Minibinder design against a bacterial putative methyltransferase

A phenylalanine in a loop near the target's C-terminus is the most distinctive residue of this site, an aromatic ring set beside a largely hydrophobic surface of helices and strands. The target is a putative methyltransferase from bacteria, possibly a single domain of it, and the binder is a helical miniprotein of 63 residues. All structures and outcomes here are computed predictions, and none is measured.

Target sequence: MAPALDGVIDKLTVGGRVADVGCGHGASTVLMAQAFPHSQFVGIDYHGPSIETARERAAKAGVSNASFEVAEATSYGGGDYDLIAFFDCLHDMADPSGAARHARAALKPDGRCMLVEPFAGDQTTENLNPVGRLWYAASTMICVPVSLARGGPALGAQAGEQALRKVMVDDGGFTTFRRATETPFNLIFEARP

Starting binder: MAITDEELEKRYAKAIREAKDSKQFYKAISQFNVMMNLFDELNGDDEKLLEMMDKELDKILNQ

In the starting complex, binder helix 1 lies against target L31, M32, A35 and F36. Binder helix 2 runs across target F87, M114, V116 and I188 and reaches the loop phenylalanine, F185. Mutations are always in the binder. Each variant is built on and compared with the reference, the best design up to that point, which at first is the starting binder.

1. N33S is predicted to be neutral. In helix 2, binder N33 donates or accepts a hydrogen bond with target S28 and packs against target F87. The shorter serine keeps the F87 contact but loses the hydrogen bond, while binder S22 gains one to target D6. The bond to S28 therefore seems dispensable, unless the new one offsets its loss. The reference keeps N33.

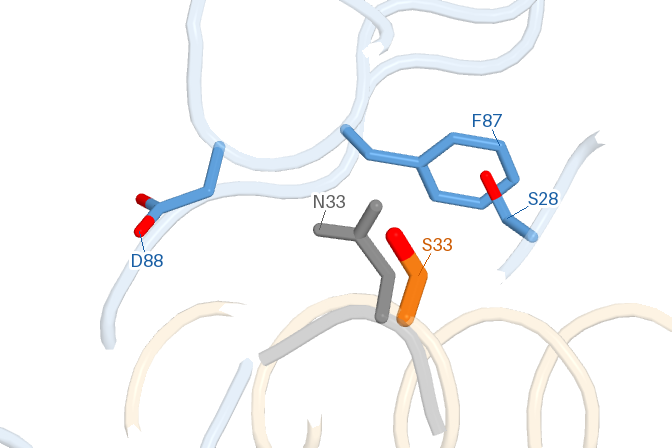
N33S beside target S28, F87 and D88, with the old side chain in gray, the new one in orange and target residues in blue. In every panel, a dashed line is a polar contact in that particular model; the discussion ignores those that don't recur across predictions.

2. I16W with E41I ranks lower. Binder I16, in helix 1, sits in the hydrophobic patch formed by target L31, M32, A35 and F36. Tryptophan keeps most of the patch but loses A35, and binder Y12, F25 and I29 each give up a contact as well. In helix 2, binder E41 rests against target I142, whereas isoleucine only grazes I142 and A138. The large indole may crowd the patch, although the two mutations cannot be separated. Neither is kept.

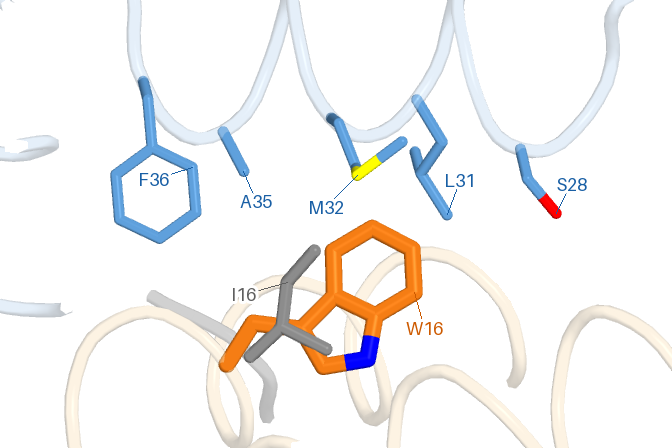
I16W among target S28, L31, M32, A35 and F36.

3. M35F ranks higher. Binder M35, in helix 2, hardly reaches target F185, but phenylalanine packs against it. A rigid, flat ring probably offers the target's ring a better partner than a flexible methionine does. Farther along the interface, binder S22 also settles against target D6 and forms hydrogen bonds with it, one involving the backbone, which may contribute. This variant becomes the reference.

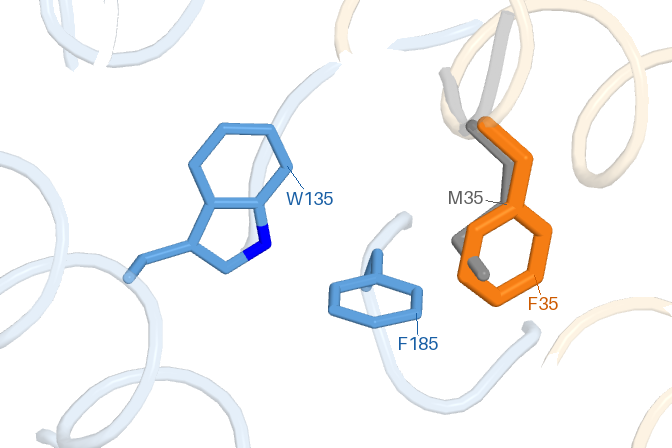
M35F with target W135 and F185.

4. F32M is predicted to be strongly deleterious. The ring of binder F32, in helix 2, spans target A27 and L31, while methionine touches only L31. Binder I16 also loses target M32, and the hydrogen bonds from binder S22 to target D6 disappear. A new contact between binder L38 and target W135 does not compensate. Since methionine is also hydrophobic, the likely requirement here is the breadth and stiffness of a ring. F32 stays.

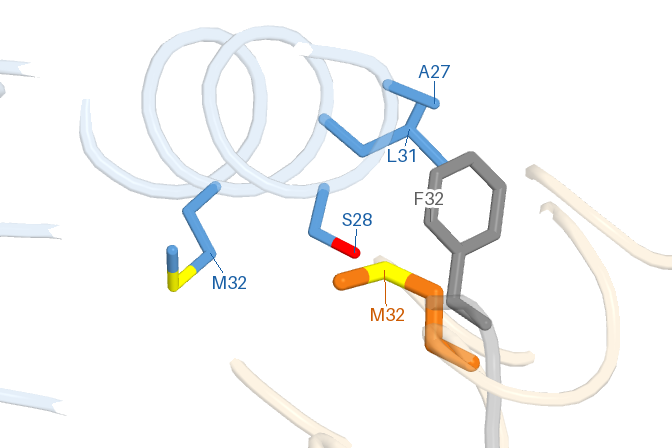
F32M next to target A27, S28, L31 and M32.

5. The pair I16M and L38D ranks lower. Methionine at binder position 16 touches the same target residues as isoleucine, though binder Y12 and I29 both lose target L31. Binder L38, in helix 2, has no consistent partner on the target. Aspartate there reaches target W135 but also brings its negative charge close to that of target D88. Repulsion is a plausible cause, and looser packing around the methionine is another. The reference is unchanged.

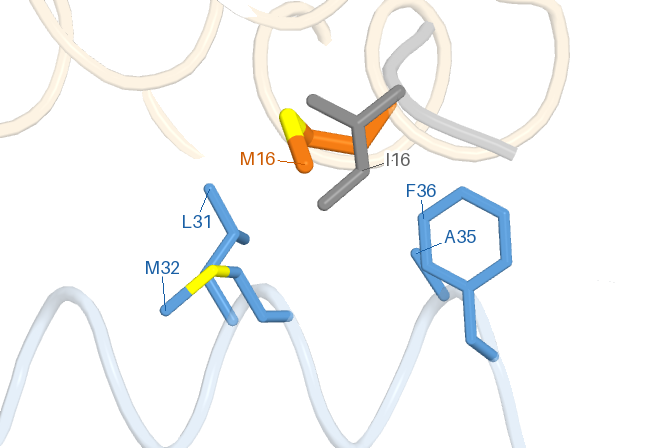
I16M against target L31, M32, A35 and F36.

6. I16L with F32Y is predicted to be beneficial. Leucine covers the same patch as isoleucine, target L31, M32, A35 and F36, and tyrosine keeps the ring's contacts with target A27 and L31. Elsewhere, binder E9 gains target Q34 and binder F35 gains target V131, while binder A13 and S22 each lose a packing contact. Both mutations preserve the character of their side chains, so a subtle improvement in fit is possible, but the contacts neither explain the gain nor assign it to one mutation. Both enter the reference.

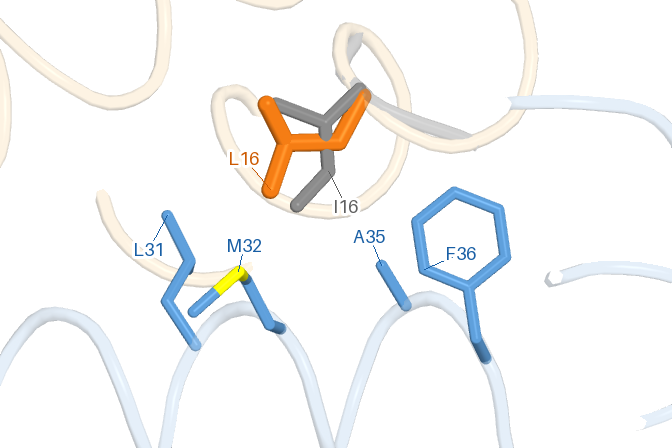
I16L against target L31, M32, A35 and F36.

7. R17A with V34Y ranks higher. In the reference, binder R17 in helix 1 forms a hydrogen bond to the backbone of target A35, and the small, helix-friendly alanine packs against that residue instead. In helix 2, binder V34 touches target W135 and F185, whereas tyrosine packs only against F185. Binder E56, in helix 3, also reaches F185, binder A13 regains target L31, and binder F35 loses target V131. Fuller enclosure of F185 may account for the result, though the alanine could matter as much. Both mutations are carried forward.

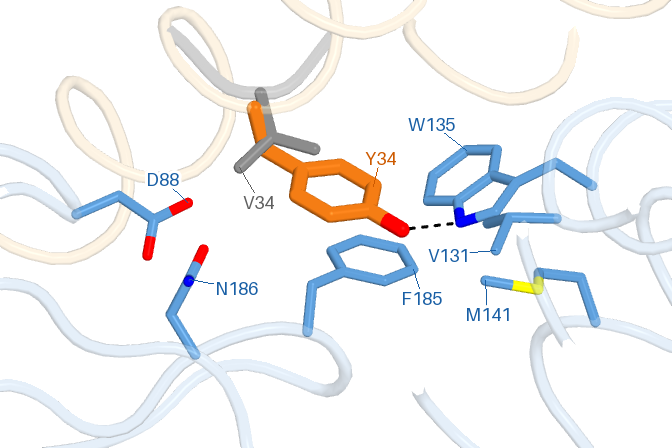
V34Y with target D88, V131, W135, M141, F185 and N186.

8. I29L is predicted to be deleterious. Binder I29, in helix 2, bridges target S28, L31 and M32 on the helical side and F87 and M114 on the strands. Leucine has the same volume but branches farther from the backbone, and it loses L31. Binder A13 loses L31 too, and binder Q31 and E56 come away from target F185. New polar links, from binder E9 to target Q34 and binder D40 to target R57, do not make up the difference. This central pocket appears sensitive to shape, and I29 stays.

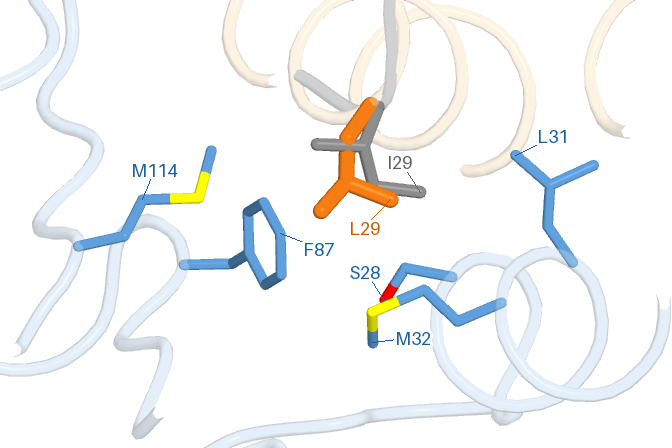
I29L among target S28, L31, M32, F87 and M114.

9. L16K ranks far lower. Binder L16 sits against target L31, M32, A35 and F36, but with lysine in its place the complex cannot be predicted with confidence, so no new contacts can be described. The likely reason is that this nonpolar patch has nothing to offer a charged amino group in exchange for the water it would lose. The reference keeps leucine.

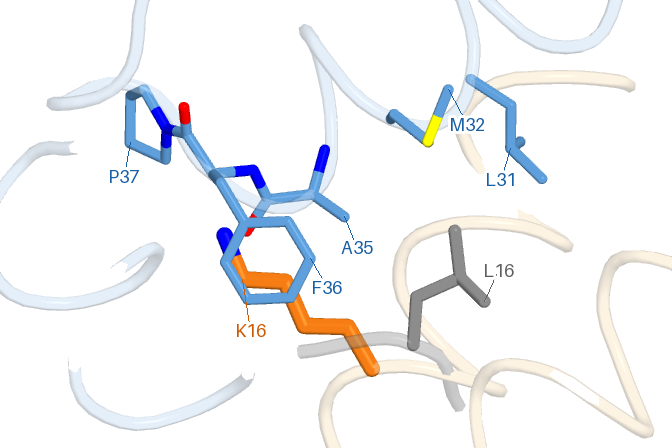
L16K laid onto the earlier design's pose, with target L31, M32, A35, F36 and P37.

10. E9S with I29L ranks lower. Binder E9, in helix 1, packs against target Q34, and the shorter serine only brushes Q34 and L31. Leucine at binder position 29 again loses target L31, as does binder A13. The salt bridge from binder D40 to target R57 returns, and binder N33 touches target S28. Because I29L is deleterious alone, it could explain the result, which leaves the effect of E9S unclear. Neither mutation is adopted.

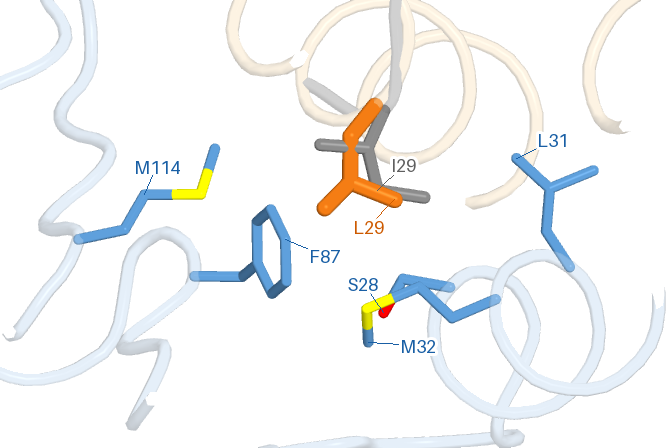
I29L, from the variant that also carries E9S, among target S28, L31, M32, F87 and M114.

11. L38I is predicted to be deleterious. Binder L38 makes no lasting contact with the target, and isoleucine only skims target W135. Nearby, binder D40 exchanges its hydrogen bond with target H25 for a salt bridge with target R57. These small shifts do not clearly explain the drop. One possibility is that a β-branched side chain suits this part of helix 2 less well than leucine. L38 is retained.

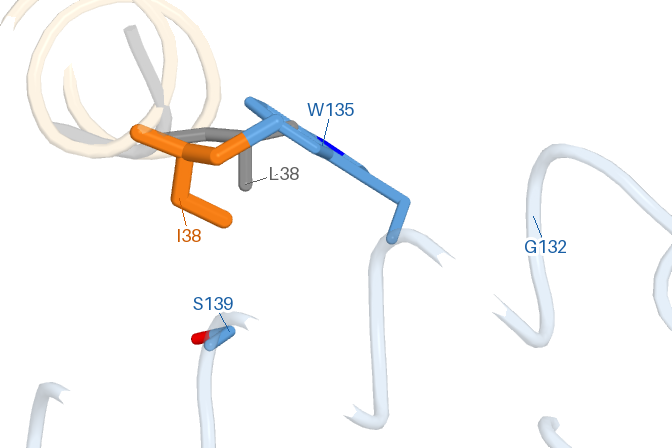
L38I near target G132, W135 and S139.

12. Q31A ranks about the same. Binder Q31, in helix 2, lies against target F185, and alanine is too short to maintain any contact. Binder E56 meanwhile gains target P184. The glutamine seems to add little, perhaps because binder Y34 and F35 already cover F185. The reference keeps Q31.

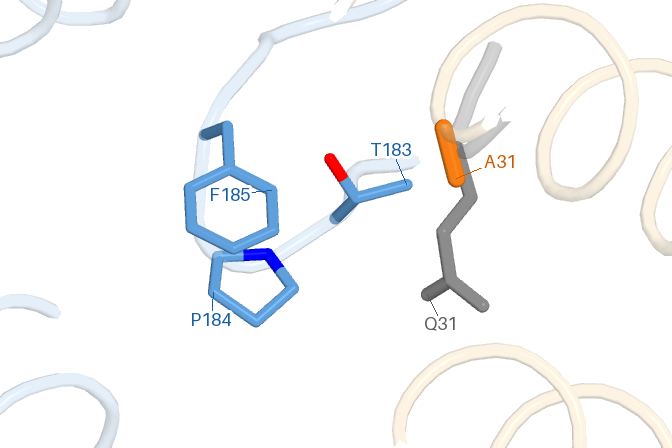
Q31A beside target T183, P184 and F185.

13. Together, S30A and N33S are predicted to be neutral. Alanine at binder position 30, in helix 2, packs against target V116 and I188 just as serine does. Serine at binder position 33 keeps the asparagine's contact with target F87. Neither the hydroxyl of S30 nor the amide of N33 appears essential, in line with the earlier result for N33S alone. The reference stays as it is.

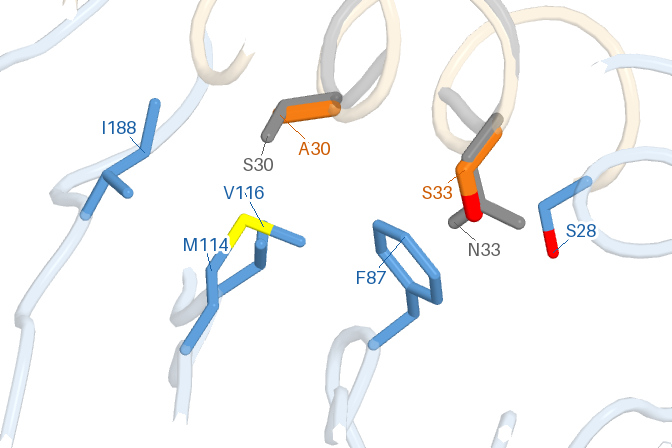
S30A and N33S with target S28, F87, M114, V116 and I188.

14. S30I ranks far lower. Isoleucine keeps the serine's contacts with target V116 and I188 and adds target N186, but the whole binder shifts. Binder A13 loses target L31, binder L16 loses target F36, and binder K23 loses target T181, while the start of the binder picks up contacts with target K60. Given that alanine is tolerated, the problem is probably size: helix 2 lies close to the strands here, and a bulky side chain pushes it out of place. S30 stays.

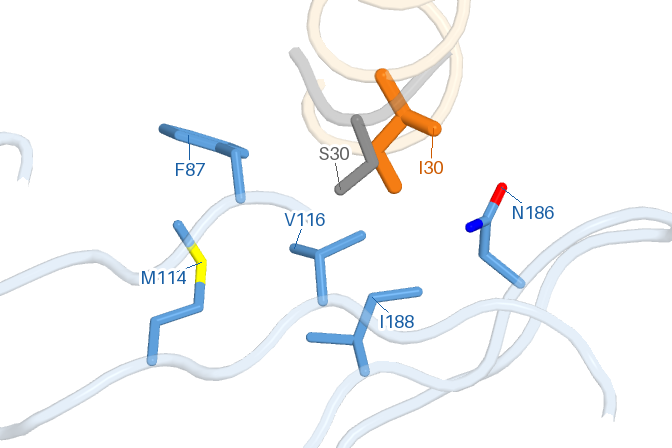
S30I against target F87, M114, V116, N186 and I188.

15. F35Y with L49K is predicted to be strongly deleterious. Binder F35 packs against target F185, but tyrosine holds no stable contact. Binder L49, in helix 3, has no regular partner on the target, and lysine there only just reaches target V131. The binder moves, breaking the contacts of its E9 with target Q34, Q31 with target F185, and D40 with target H25. The added hydroxyl may fit poorly, or the lysine may disturb the binder's own helical packing, and this variant cannot distinguish the two. Neither mutation is kept.

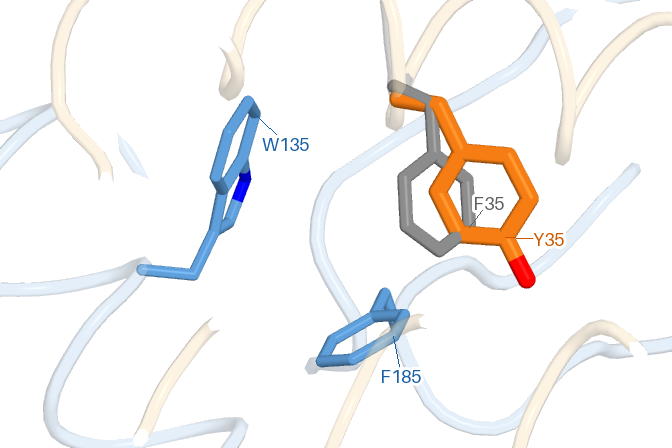
F35Y with target W135 and F185.

16. E9Q with L16G ranks lower. Glutamine at binder position 9 keeps the packing against target Q34 and adds a hydrogen bond to it. Glycine at binder position 16 gives up the leucine's hydrophobic patch, apart from a faint contact with target F36, and binder I29 loses target S28 and M114. The emptied patch and glycine's low helix propensity are the likelier causes, although neither mutation is tested alone. The reference is unchanged.

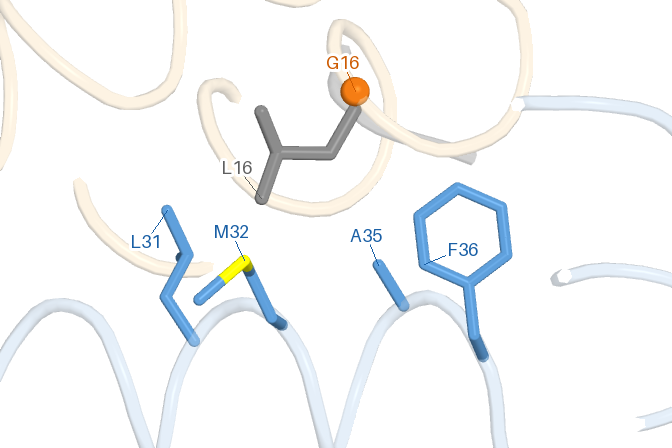
L16G with target L31, M32, A35 and F36.

The best design overall is variant 7, which carries I16L, R17A, F32Y, V34Y and M35F. It ranks far higher than the starting binder, and its interface is predicted with confidence.

Final binder: MAITDEELEKRYAKALAEAKDSKQFYKAISQYNYFMNLFDELNGDDEKLLEMMDKELDKILNQ

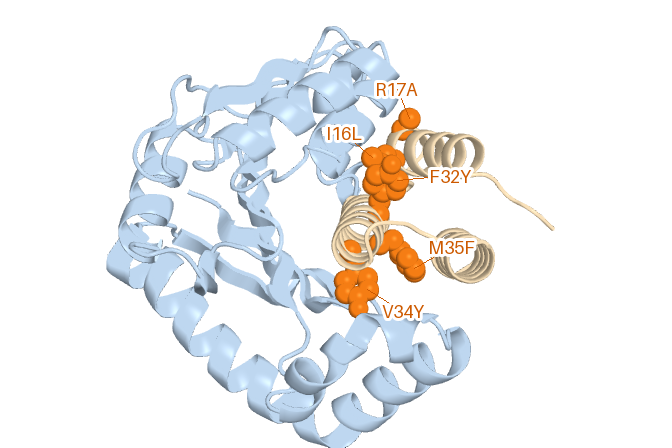
The final complex, with the target in pale blue, the binder in pale orange and the side chains that differ from the start as orange spheres.

On the helical side of this target, the predictions favor close, nonpolar packing. Binder position 16 suits a medium aliphatic side chain against target L31, M32, A35 and F36, with leucine in the best design. Lysine is strongly disfavored there, and tryptophan, methionine and glycine each appear in lower-ranking pairs. Position 29 prefers isoleucine to leucine, and position 32 prefers an aromatic ring to methionine across target A27 and L31. Over target V116 and I188, position 30 should stay as small as serine or alanine.

At target F185, the predictions favor phenylalanine at binder position 35, with tyrosine at 34 supported only in combination with alanine at 17. Positions 31 and 33 tolerate smaller side chains. Binder F25 and Y26 are never varied, but they look worth preserving: F25 packs against target I9, L12, F36 and L83, and Y26 lies on the strands and forms a hydrogen bond with target E190. The changes to avoid are a charge at 16, loss of the ring at 32, bulk at 30, isoleucine at 38 and, less certainly, an acid at 38 or the pairing of tyrosine at 35 with lysine at 49.